# Mutational trials of a nanobody against an Acidobacteriota polyketide cyclase/dehydrase

Target, polyketide cyclase/dehydrase (possibly a single domain): MSTQTVTRAIESDFEPKLIYLKLVDVSLIPLWAPVFADKVERAHETTFHVTKGGDEFDMELFANESTLTVDYLREMANGKRGGAYIRVMPKPLGGSVVVMTVPVGPNTTSAQVATVLQQELEALIKLL

Starting nanobody, numbered sequentially like the target: QVQLVESGGGLVQAGGSLRLSCAASGSDSIFDSMGWYRQAPGKQREVVATSGRYGSTIYADSVKGRFTISRDNDKNTVDLQMNNLKPEDTADYYCRARNIEGPYDSVEYWGQGTQVTVSS

Backbone model:
Amino acid sequence: MSTQTVTRAIESDFEPKLIYLKLVDVSLIPLWAPVFADKVERAHETTFHVTKGGDEFDMELFANESTLTVDYLREMANGKRGGAYIRVMPKPLGGSVVVMTVPVGPNTTSAQVATVLQQELEALIKLL
Amino acid sequence: QVQLVESGGGLVQAGGSLRLSCAASGSDSIFDSMGWYRQAPGKQREVVATSGRYGSTIYADSVKGRFTISRDNDKNTVDLQMNNLKPEDTADYYCRARNIEGPYDSVEYWGQGTQVTVSS
């Protein structure tokens, strides 16, 4: 259903900035999110070419270190921008919470997206 | 509404050449990939060649060196030049276009197919 989103979160003992730095290093995306990308290469300052199988598309990176915000955005078929929205938050006594929200497209389900998202968050934490 | 129309199929003797063309209509945007698939009688549909938005190409091992895919994003077309054709290349050839709709979602469009028959 095209109006739905899925949000998942994972906790980690690692400091929030360490996670943020992994997220903004887009060359690491194939290691933790292989369903999304086989390769990510810089095209311009914040624009990247993504290859997955036979598909190629542009991804825009929006990142803000002071708010620990990382968005992987692209222009969608409907002319609007969308993608994966990631927030990293410190825990009161140390460690982090990583939250990711993505839209559910018309050719998939919330359950399938949720499964992939959880797997990707787990893989991301393992890179640390 | 996206429509893909193939042309260029036909009967050819082994060793000959054909050029398939596919024109897409009903979309103003460039597809994330376009390509050619084929299906011989009694077999599963298989990829022949694909071309990405920025010019990367993937070929099936059985056609490397003989087939060349080319894409014109301004005309929204994808062509397949098939050289040194063999009887084993006999199949219905289908054009496919694909867009990524979200991080984990995509949409595919298929043409009606064009028949290629290679006689020995």
């Amino acid at each position: 259903m095209s109006t739905q989103t899925v949000t998942r979160a994972i906790e980690s003992d690692f400091e929030p900035k360490l996670i943020y730095l992994k997220l903004v290093d887009v060359s690491l995306i194939p290691l933790w999110a292989p369903v999304f990308a086989d390769k990510v290469e810089r095209a311009h300052e914040t624009t990247f070419h993504v290859t997955k199988g036979g598909d190629e598309f542009d991804m825009e990176l929006f990142a803000n270190e002071s708010t620990l915000t990382v968005d992987y955005l692209r222009e969608m078929a409907n002319g609007k921008r969308g993608g994966a929205y990631i927030r990293v938050m410190p825990k009161p006594l140390g460690g982090s919470v990583v939250v990711m929200t993505v839209p559910v497209g018309p050719n998939t389900t919330s359950a399938q997206v949720a499964t992939v998202l959880q797997q990707e968050l787990e893989a991301l934490i393992k890179l640390l | 509404q996206v429509q893909l129309v193939e042309s260029g199929g036909g009967l050819v003797q082994a060793g000959g050449s054909l050029r398939l063309s596919c024109a897409a209509s009903g979309s103003d945007s460039i597809f994330d990939s376009m390509g050619w698939y084929r299906q011989a009688p009694g077999k599963q549909r298989e990829v022949v060649a694909t071309s990405g938005r920025y010019g990367s190409t993937i070929y099936a091992d059985s056609v490397k060196g003989r087939f060349t895919i080319s894409r014109d994003n301004d005309k929204n077309t994808v062509d397949l030049q098939m050289n040194n054709l063999k009887p084993e290349d006999t199949a219905d050839y289908y054009c496919r276009a694909r867009n990524i709709e979200g991080p984990y979602d995509s949409v595919e469009y298929w043409g009606q197919g064009t028949q290629v028959t290679v006689s020995s």

Every structure and binding outcome here was computed, not measured.

## Trial 1

Introduced into the nanobody, Tyr54→Asn/Tyr104→Asn was a large setback for predicted binding. In CDR2, Tyr54 had lain against target His49, Glu56, Phe57 and Asp58. In CDR3, Tyr104 had contacted target Val35, Val102, Val116 and Leu117 and hydrogen-bonded to Glu120. Small, polar asparagine probably could not replace one or both rings, and the starting design remained the incumbent.

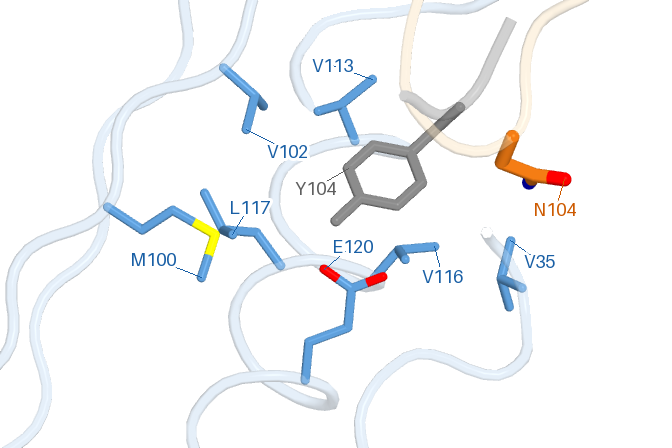
Tyr104→Asn near target Val35, Val102, Leu117 and Glu120, with the old side chain gray, the new one orange and target residues blue. Dashes in these pictures mark polar contacts in a single prediction; the text goes by what most predictions agree on, which may be fewer bonds.

## Trial 2

Ser56→Arg/Asp105→Glu was a predicted winner for binding and became the incumbent. Ser56 in CDR2 had only hydrogen-bonded to target Glu56, whereas arginine lay along Thr51 and Glu56 and bonded to the Gly53 backbone. In CDR3, Glu105 lost aspartate's contacts with target Asn107 and Thr108, keeping Gly105, while binder Pro103 gained target Phe36. Arginine's reach plausibly helped, although neither mutation was isolated.

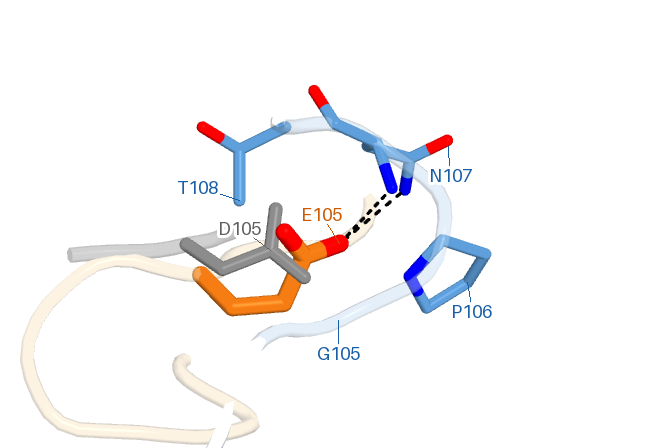
Asp105→Glu beside target Gly105, Asn107 and Thr108.

## Trial 3

Once Thr50→Ile/Gly52→Ala/Ile58→Lys was made, the modelled interaction was severely undermined. All three CDR2 residues had merely grazed the target around Gly54, so lost contacts did not explain the result. The loop's shape may have been disturbed.

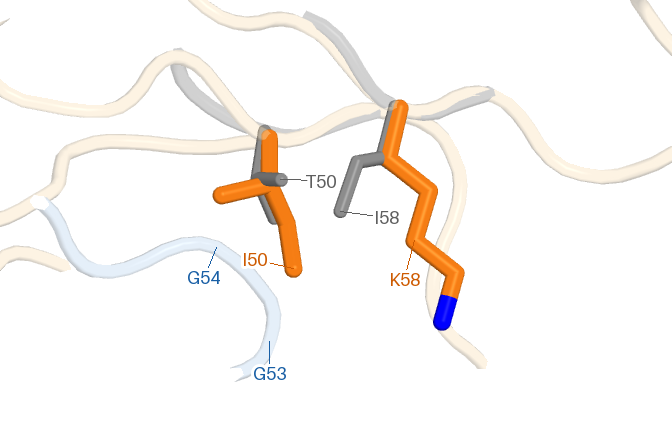
Ile58→Lys and Thr50→Ile, laid onto the earlier pose near target Gly53 and Gly54.

## Trial 4

The Ser51→Met/Tyr54→Leu/Gly55→Met variant's predicted grip was far looser than the incumbent's. Ser51 had been peripheral, but the Tyr54 and Gly55 backbones had hydrogen-bonded to target Glu56. Leucine lacked the hydroxyl to bond with target Asp58, and the methionines may have crowded the CDR2 turn.

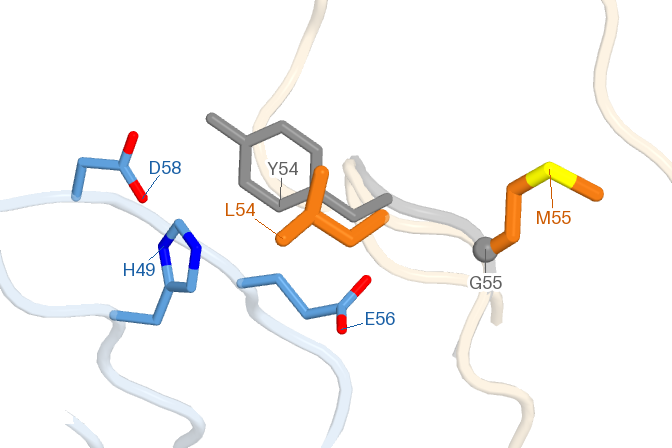
Tyr54→Leu and Gly55→Met, overlaid on the earlier pose by target His49, Glu56 and Asp58.

## Trial 5

Ser33→Ala/Gly55→Asn/Tyr104→Thr was a major setback for computed binding. Alanine removed the CDR1 hydroxyl that had bonded to target Asp55, and asparagine added bulk beside target Glu56. Threonine was probably too short to span Tyr104's hydrophobic site and reach target Glu120.

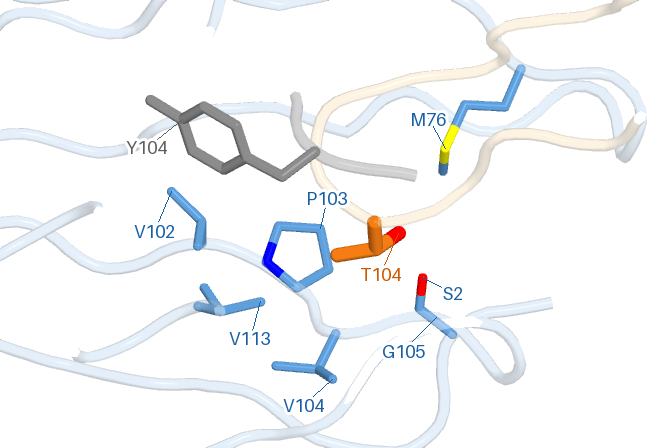
Tyr104→Thr, laid onto the earlier pose near target Met76, Val102 and Val113.

## Trial 6

Asp32→Leu/Ser33→Arg/Pro103→Ile was a heavy loser for predicted binding. Leucine could not preserve the salt bridge from Asp32 in CDR1 to target Arg74, and arginine was perhaps too long for Ser33's place against target Asp55. Pro103 had rested on target Phe36, Gly83, Val102 and Pro103; the variant could not be placed reliably enough to assess isoleucine there.

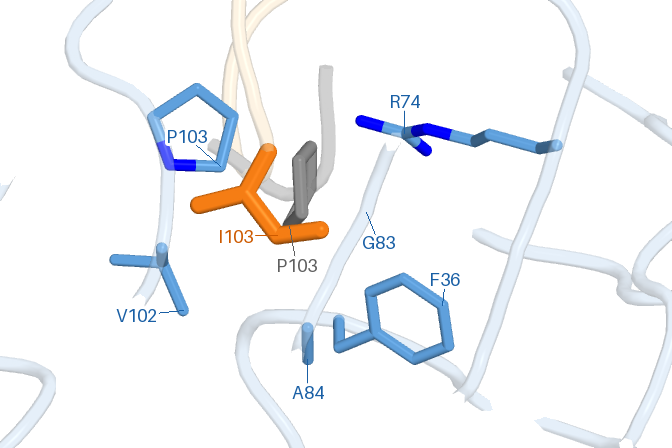
Pro103→Ile among target Phe36, Gly83, Val102 and Pro103.

## Trial 7

With Asp28→Lys/Arg56→Ser, the predicted interaction was weakened. Neither residue at CDR1 position 28 contacted the target consistently. Serine still bonded to target Glu56 but gave up Thr51 and Gly53. Binder Pro103 also lost target Phe36 and Gly83, although Tyr54 gained target Phe57. This supported a contribution from Arg56, which stayed in the incumbent.

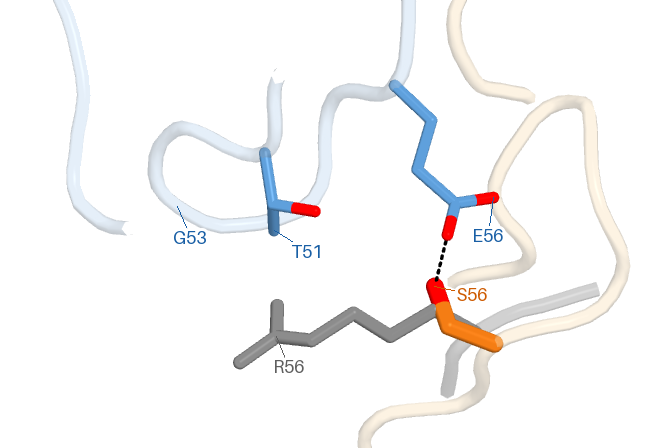
Arg56→Ser beside target Thr51, Gly53 and Glu56.

## Trial 8

The Asp32→Asn/Gly52→Arg/Arg98→Ser variant's computed hold was much looser. It removed the charges behind the salt bridges from Asp32 to target Arg74 and from CDR3 Arg98 to target Asp55. Arginine at position 52 may also have been too bulky beside target Gly54 and Glu56.

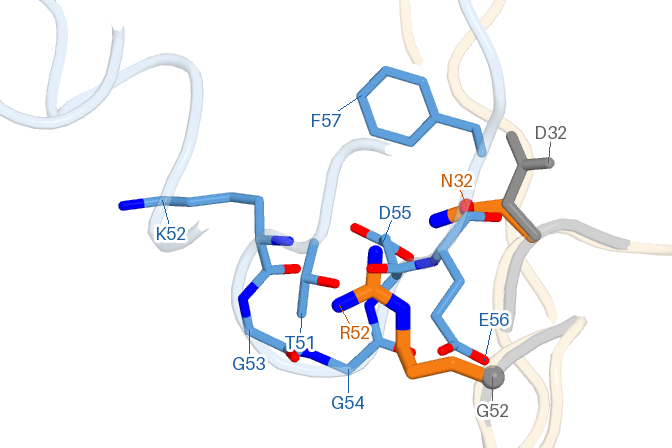
Asp32→Asn and Gly52→Arg, superposed on the earlier pose along target Gly54 to Phe57.

## Trial 9

Introduced together, Gly55→Ala/Pro103→Asp set predicted binding far back. Aspartate brought a charge to proline's largely nonpolar site by target Phe36 and Val102, where it would likely be costly to bury. Alanine may also have strained the backbone that had bonded to target Glu56.

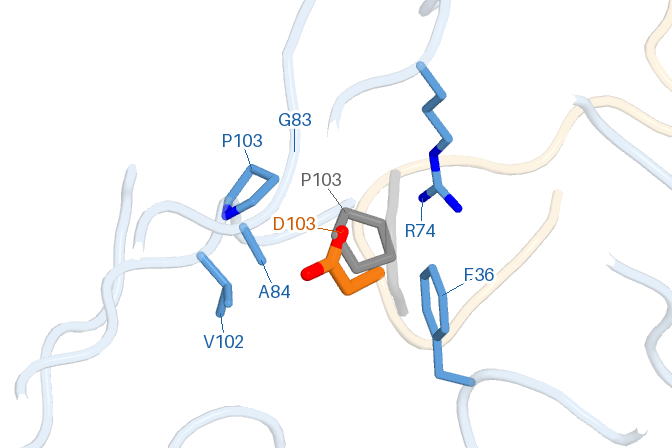
Pro103→Asp near target Phe36, Gly83 and Val102.

## Trial 10

Arg53→Asn/Arg56→Ser/Pro103→Leu lost heavily in modelled binding. Arg53 in CDR2 had lain against target Glu56, unfavorably close to the like-charged Arg74, but removing its charge did not rescue this combination. Shortening both arginines probably cost contact around target Glu56, and leucine may have fitted Pro103's site poorly.

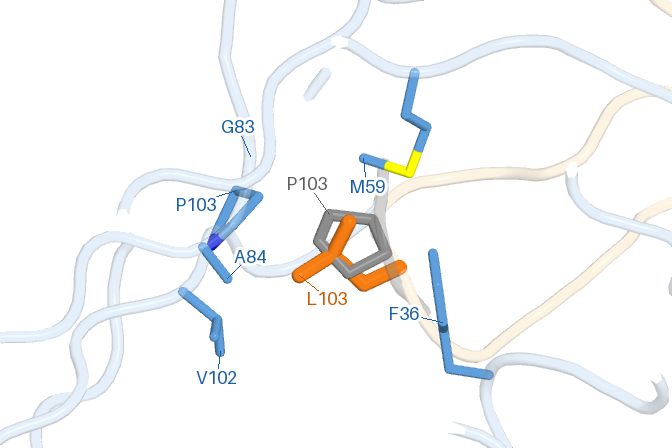
Pro103→Leu near target Phe36, Met59 and Val102.

## Trial 11

Once Ser33→Ile/Ser51→His/Glu105→Phe was made, the predicted interaction was badly undermined. Isoleucine could not reproduce Ser33's hydrogen bond to target Asp55. Ser51 had only brushed target Gly54 and Glu105 had rested on target Gly105, so their contacts revealed little about the new rings.

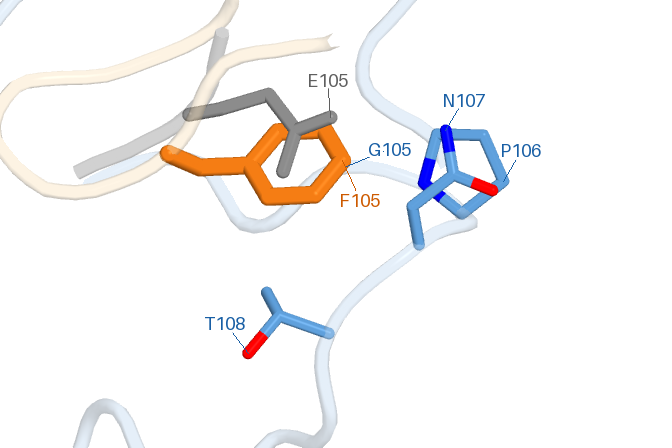
Glu105→Phe beside the target loop from Gly105 to Thr108.

## Trial 12

The Ser33→Thr/Gly55→Ser variant's expected grip was far looser, despite the modest changes. Threonine kept a hydroxyl for target Asp55, but its added methyl may not have fitted. Alternatively, the turn beside target Glu56 may have required glycine's conformational freedom, consistent with the earlier position 55 variants.

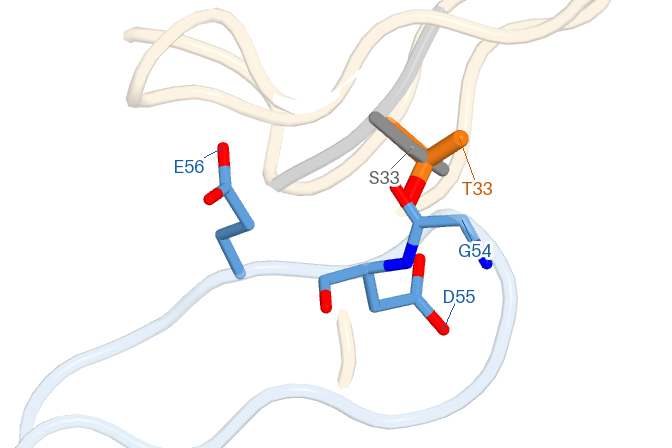
Ser33→Thr, laid onto the earlier pose by target Gly54, Asp55 and Glu56.

## Trial 13

Asp32→Gln/Ser33→Tyr/Ser51→Tyr was a severe setback for predicted binding. Neutral glutamine could not form Asp32's salt bridge to target Arg74. The tyrosines replaced small serines near target Asp55 and Gly54, possibly obstructing the close approach that let the residue 32 backbone pair with target Glu56.

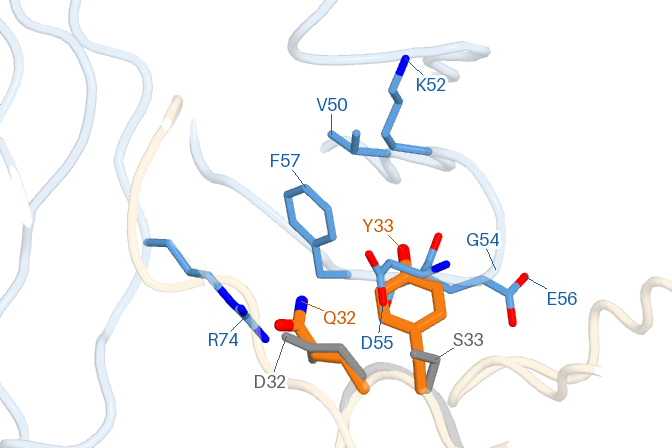
Asp32→Gln and Ser33→Tyr, overlaid on the earlier pose near target Asp55, Glu56 and Arg74.

## Trial 14

Asp32→Lys/Glu105→Tyr was a predicted loser by a wide margin. Lysine put a positive charge where aspartate had paired with target Arg74, probably turning attraction into repulsion. Tyrosine's effect beside target Gly105 could not be separated from this.

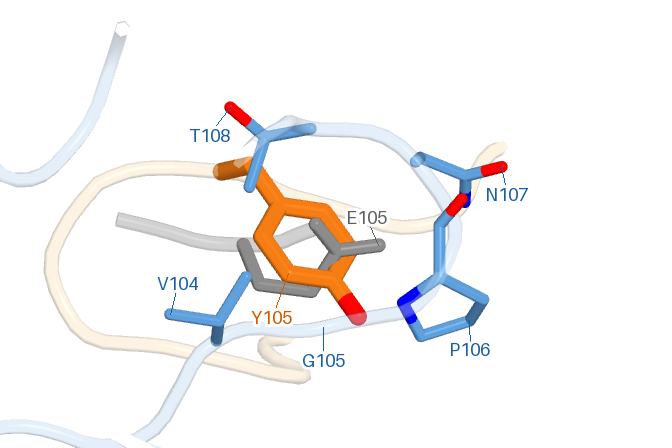
Glu105→Tyr near target Val104, Gly105 and Asn107.

## Trial 15

Once Asp28→Lys/Ile100→Ser/Gly102→Tyr was made, the modelled interaction was greatly strengthened, and this variant became the incumbent. In CDR3, Ser100 gave up isoleucine's contacts with target Asp55 and Phe57, but hydrogen-bonded to Arg74 and paired backbones with Ala77. Tyr102 covered target Pro103, Val104 and Gly105, where glycine had made no lasting contact.

In CDR1, Lys28 now touched target Asn78, and Ser29 engaged target Glu75 and Met76. These gains apparently outweighed losses that included binder Pro103's contact with target Phe36 and the binder Ser106 bond to target Asn107. The smaller residue 100 may have let the target's 74–78 segment approach, but no mutation could be credited alone.

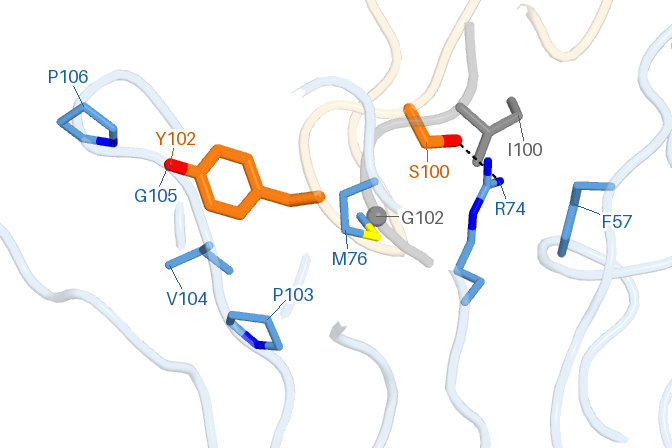
Ile100→Ser and Gly102→Tyr near target Arg74, Met76 and Pro103 to Gly105.

## Trial 16

The Arg53→Trp/Tyr54→Phe/Tyr104→His variant's predicted grip was much looser than the new incumbent's. Phenylalanine lacked the hydroxyl for target Asp58, histidine offered less nonpolar surface to target Val116 and Leu117, and tryptophan added bulk beside target Glu56. Keeping aromatic rings was apparently not enough in this combination.

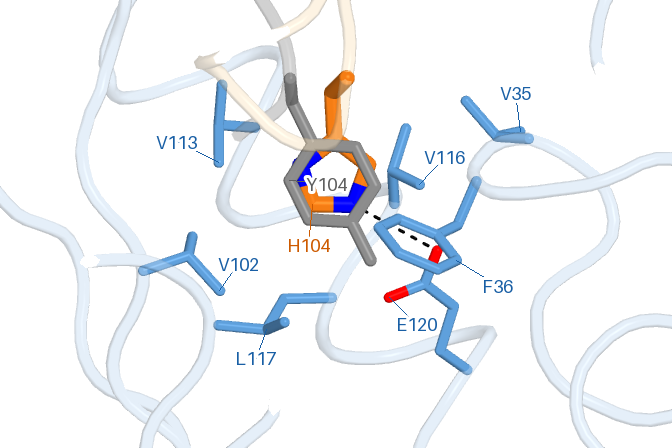
Tyr104→His among target Val35, Phe36, Val116, Leu117 and Glu120.

## Trial 17

Introduced into the incumbent, Ser33→Glu/Arg53→Glu was a large setback for computed binding. The original residues had contacted target Asp55 and Glu56, respectively. Repulsion from these acids probably exceeded any attraction between Glu53 and target Arg74.

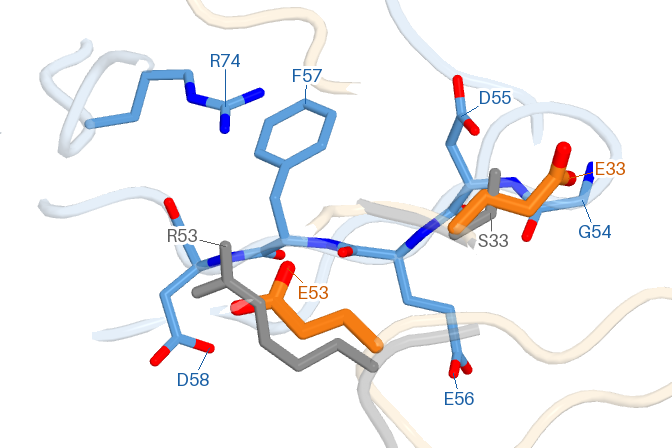
Arg53→Glu and Ser33→Glu, laid onto the earlier pose near target Asp55, Glu56 and Arg74.

## Trial 18

Arg56→Lys/Tyr102→Gly/Pro103→Val was roughly neutral for predicted binding and was not carried forward. Lysine reproduced arginine's contacts. Gly102 lost tyrosine's coverage of target residues 103–105, while Val103 exchanged target Met76 for Phe36 and Val102, and binder Glu101 gained target Pro106 and Asn107. Ser100 lost its bond to target Arg74, and Tyr104 lost target Val102 and Leu117. Gains and losses seemingly balanced, so neither Tyr102 nor Pro103 was indispensable in this setting.

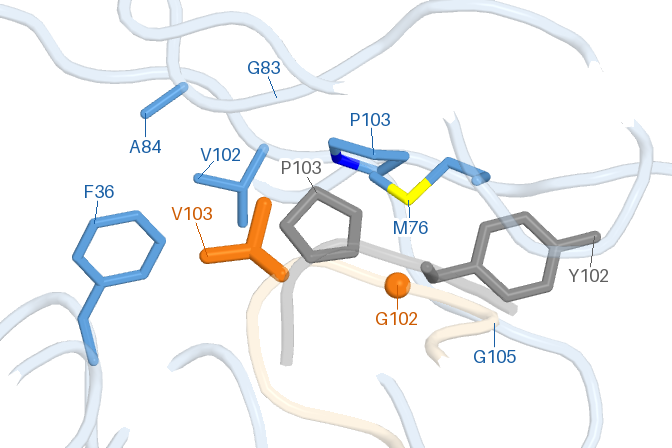
Pro103→Val and Tyr102→Gly near target Phe36, Met76, Val102 and Pro103.

## Final design and target preferences

The best design, from trial 15, carried Asp28→Lys/Ser56→Arg/Ile100→Ser/Gly102→Tyr/Asp105→Glu. It was predicted to bind far better than the start, with a confidently modelled interface.

Final sequence: QVQLVESGGGLVQAGGSLRLSCAASGSKSIFDSMGWYRQAPGKQREVVATSGRYGRTIYADSVKGRFTISRDNDKNTVDLQMNNLKPEDTADYYCRARNSEYPYESVEYWGQGTQVTVSS

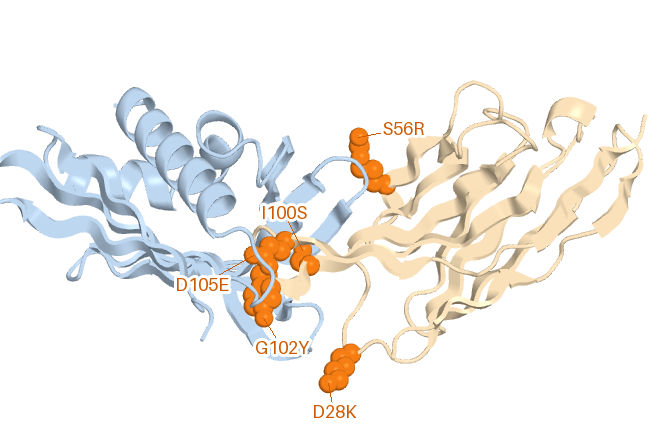
The final complex, with the target pale blue, the binder pale orange and side chains differing from the start as orange spheres.

Along the target's Asp55–Asp58 strand, the predictions favor close backbone bonding and complementary side chains: binder Ser33 and Arg98 for Asp55, Arg53 against Glu56, Tyr54 for Asp58, and Gly55 in the turn. Position 56 suits a long basic residue, arginine or lysine, and Asp32 supplies the negative charge for target Arg74.

In CDR3, they favor Tyr104 spanning the target's hydrophobic patch to Glu120, with a compact nonpolar residue, proline or valine, at 103. Small, polar Ser100 together with Lys28 and Tyr102 extends the interface over target residues 74–78 and 103–105.

They disfavor removing the Asp32 charge, adding acids opposite target Asp55 and Glu56, enlarging binder positions 33, 51, 52 or 55, and replacing Tyr54 or Tyr104. Because every trial combined mutations, these preferences for single positions remain inferences.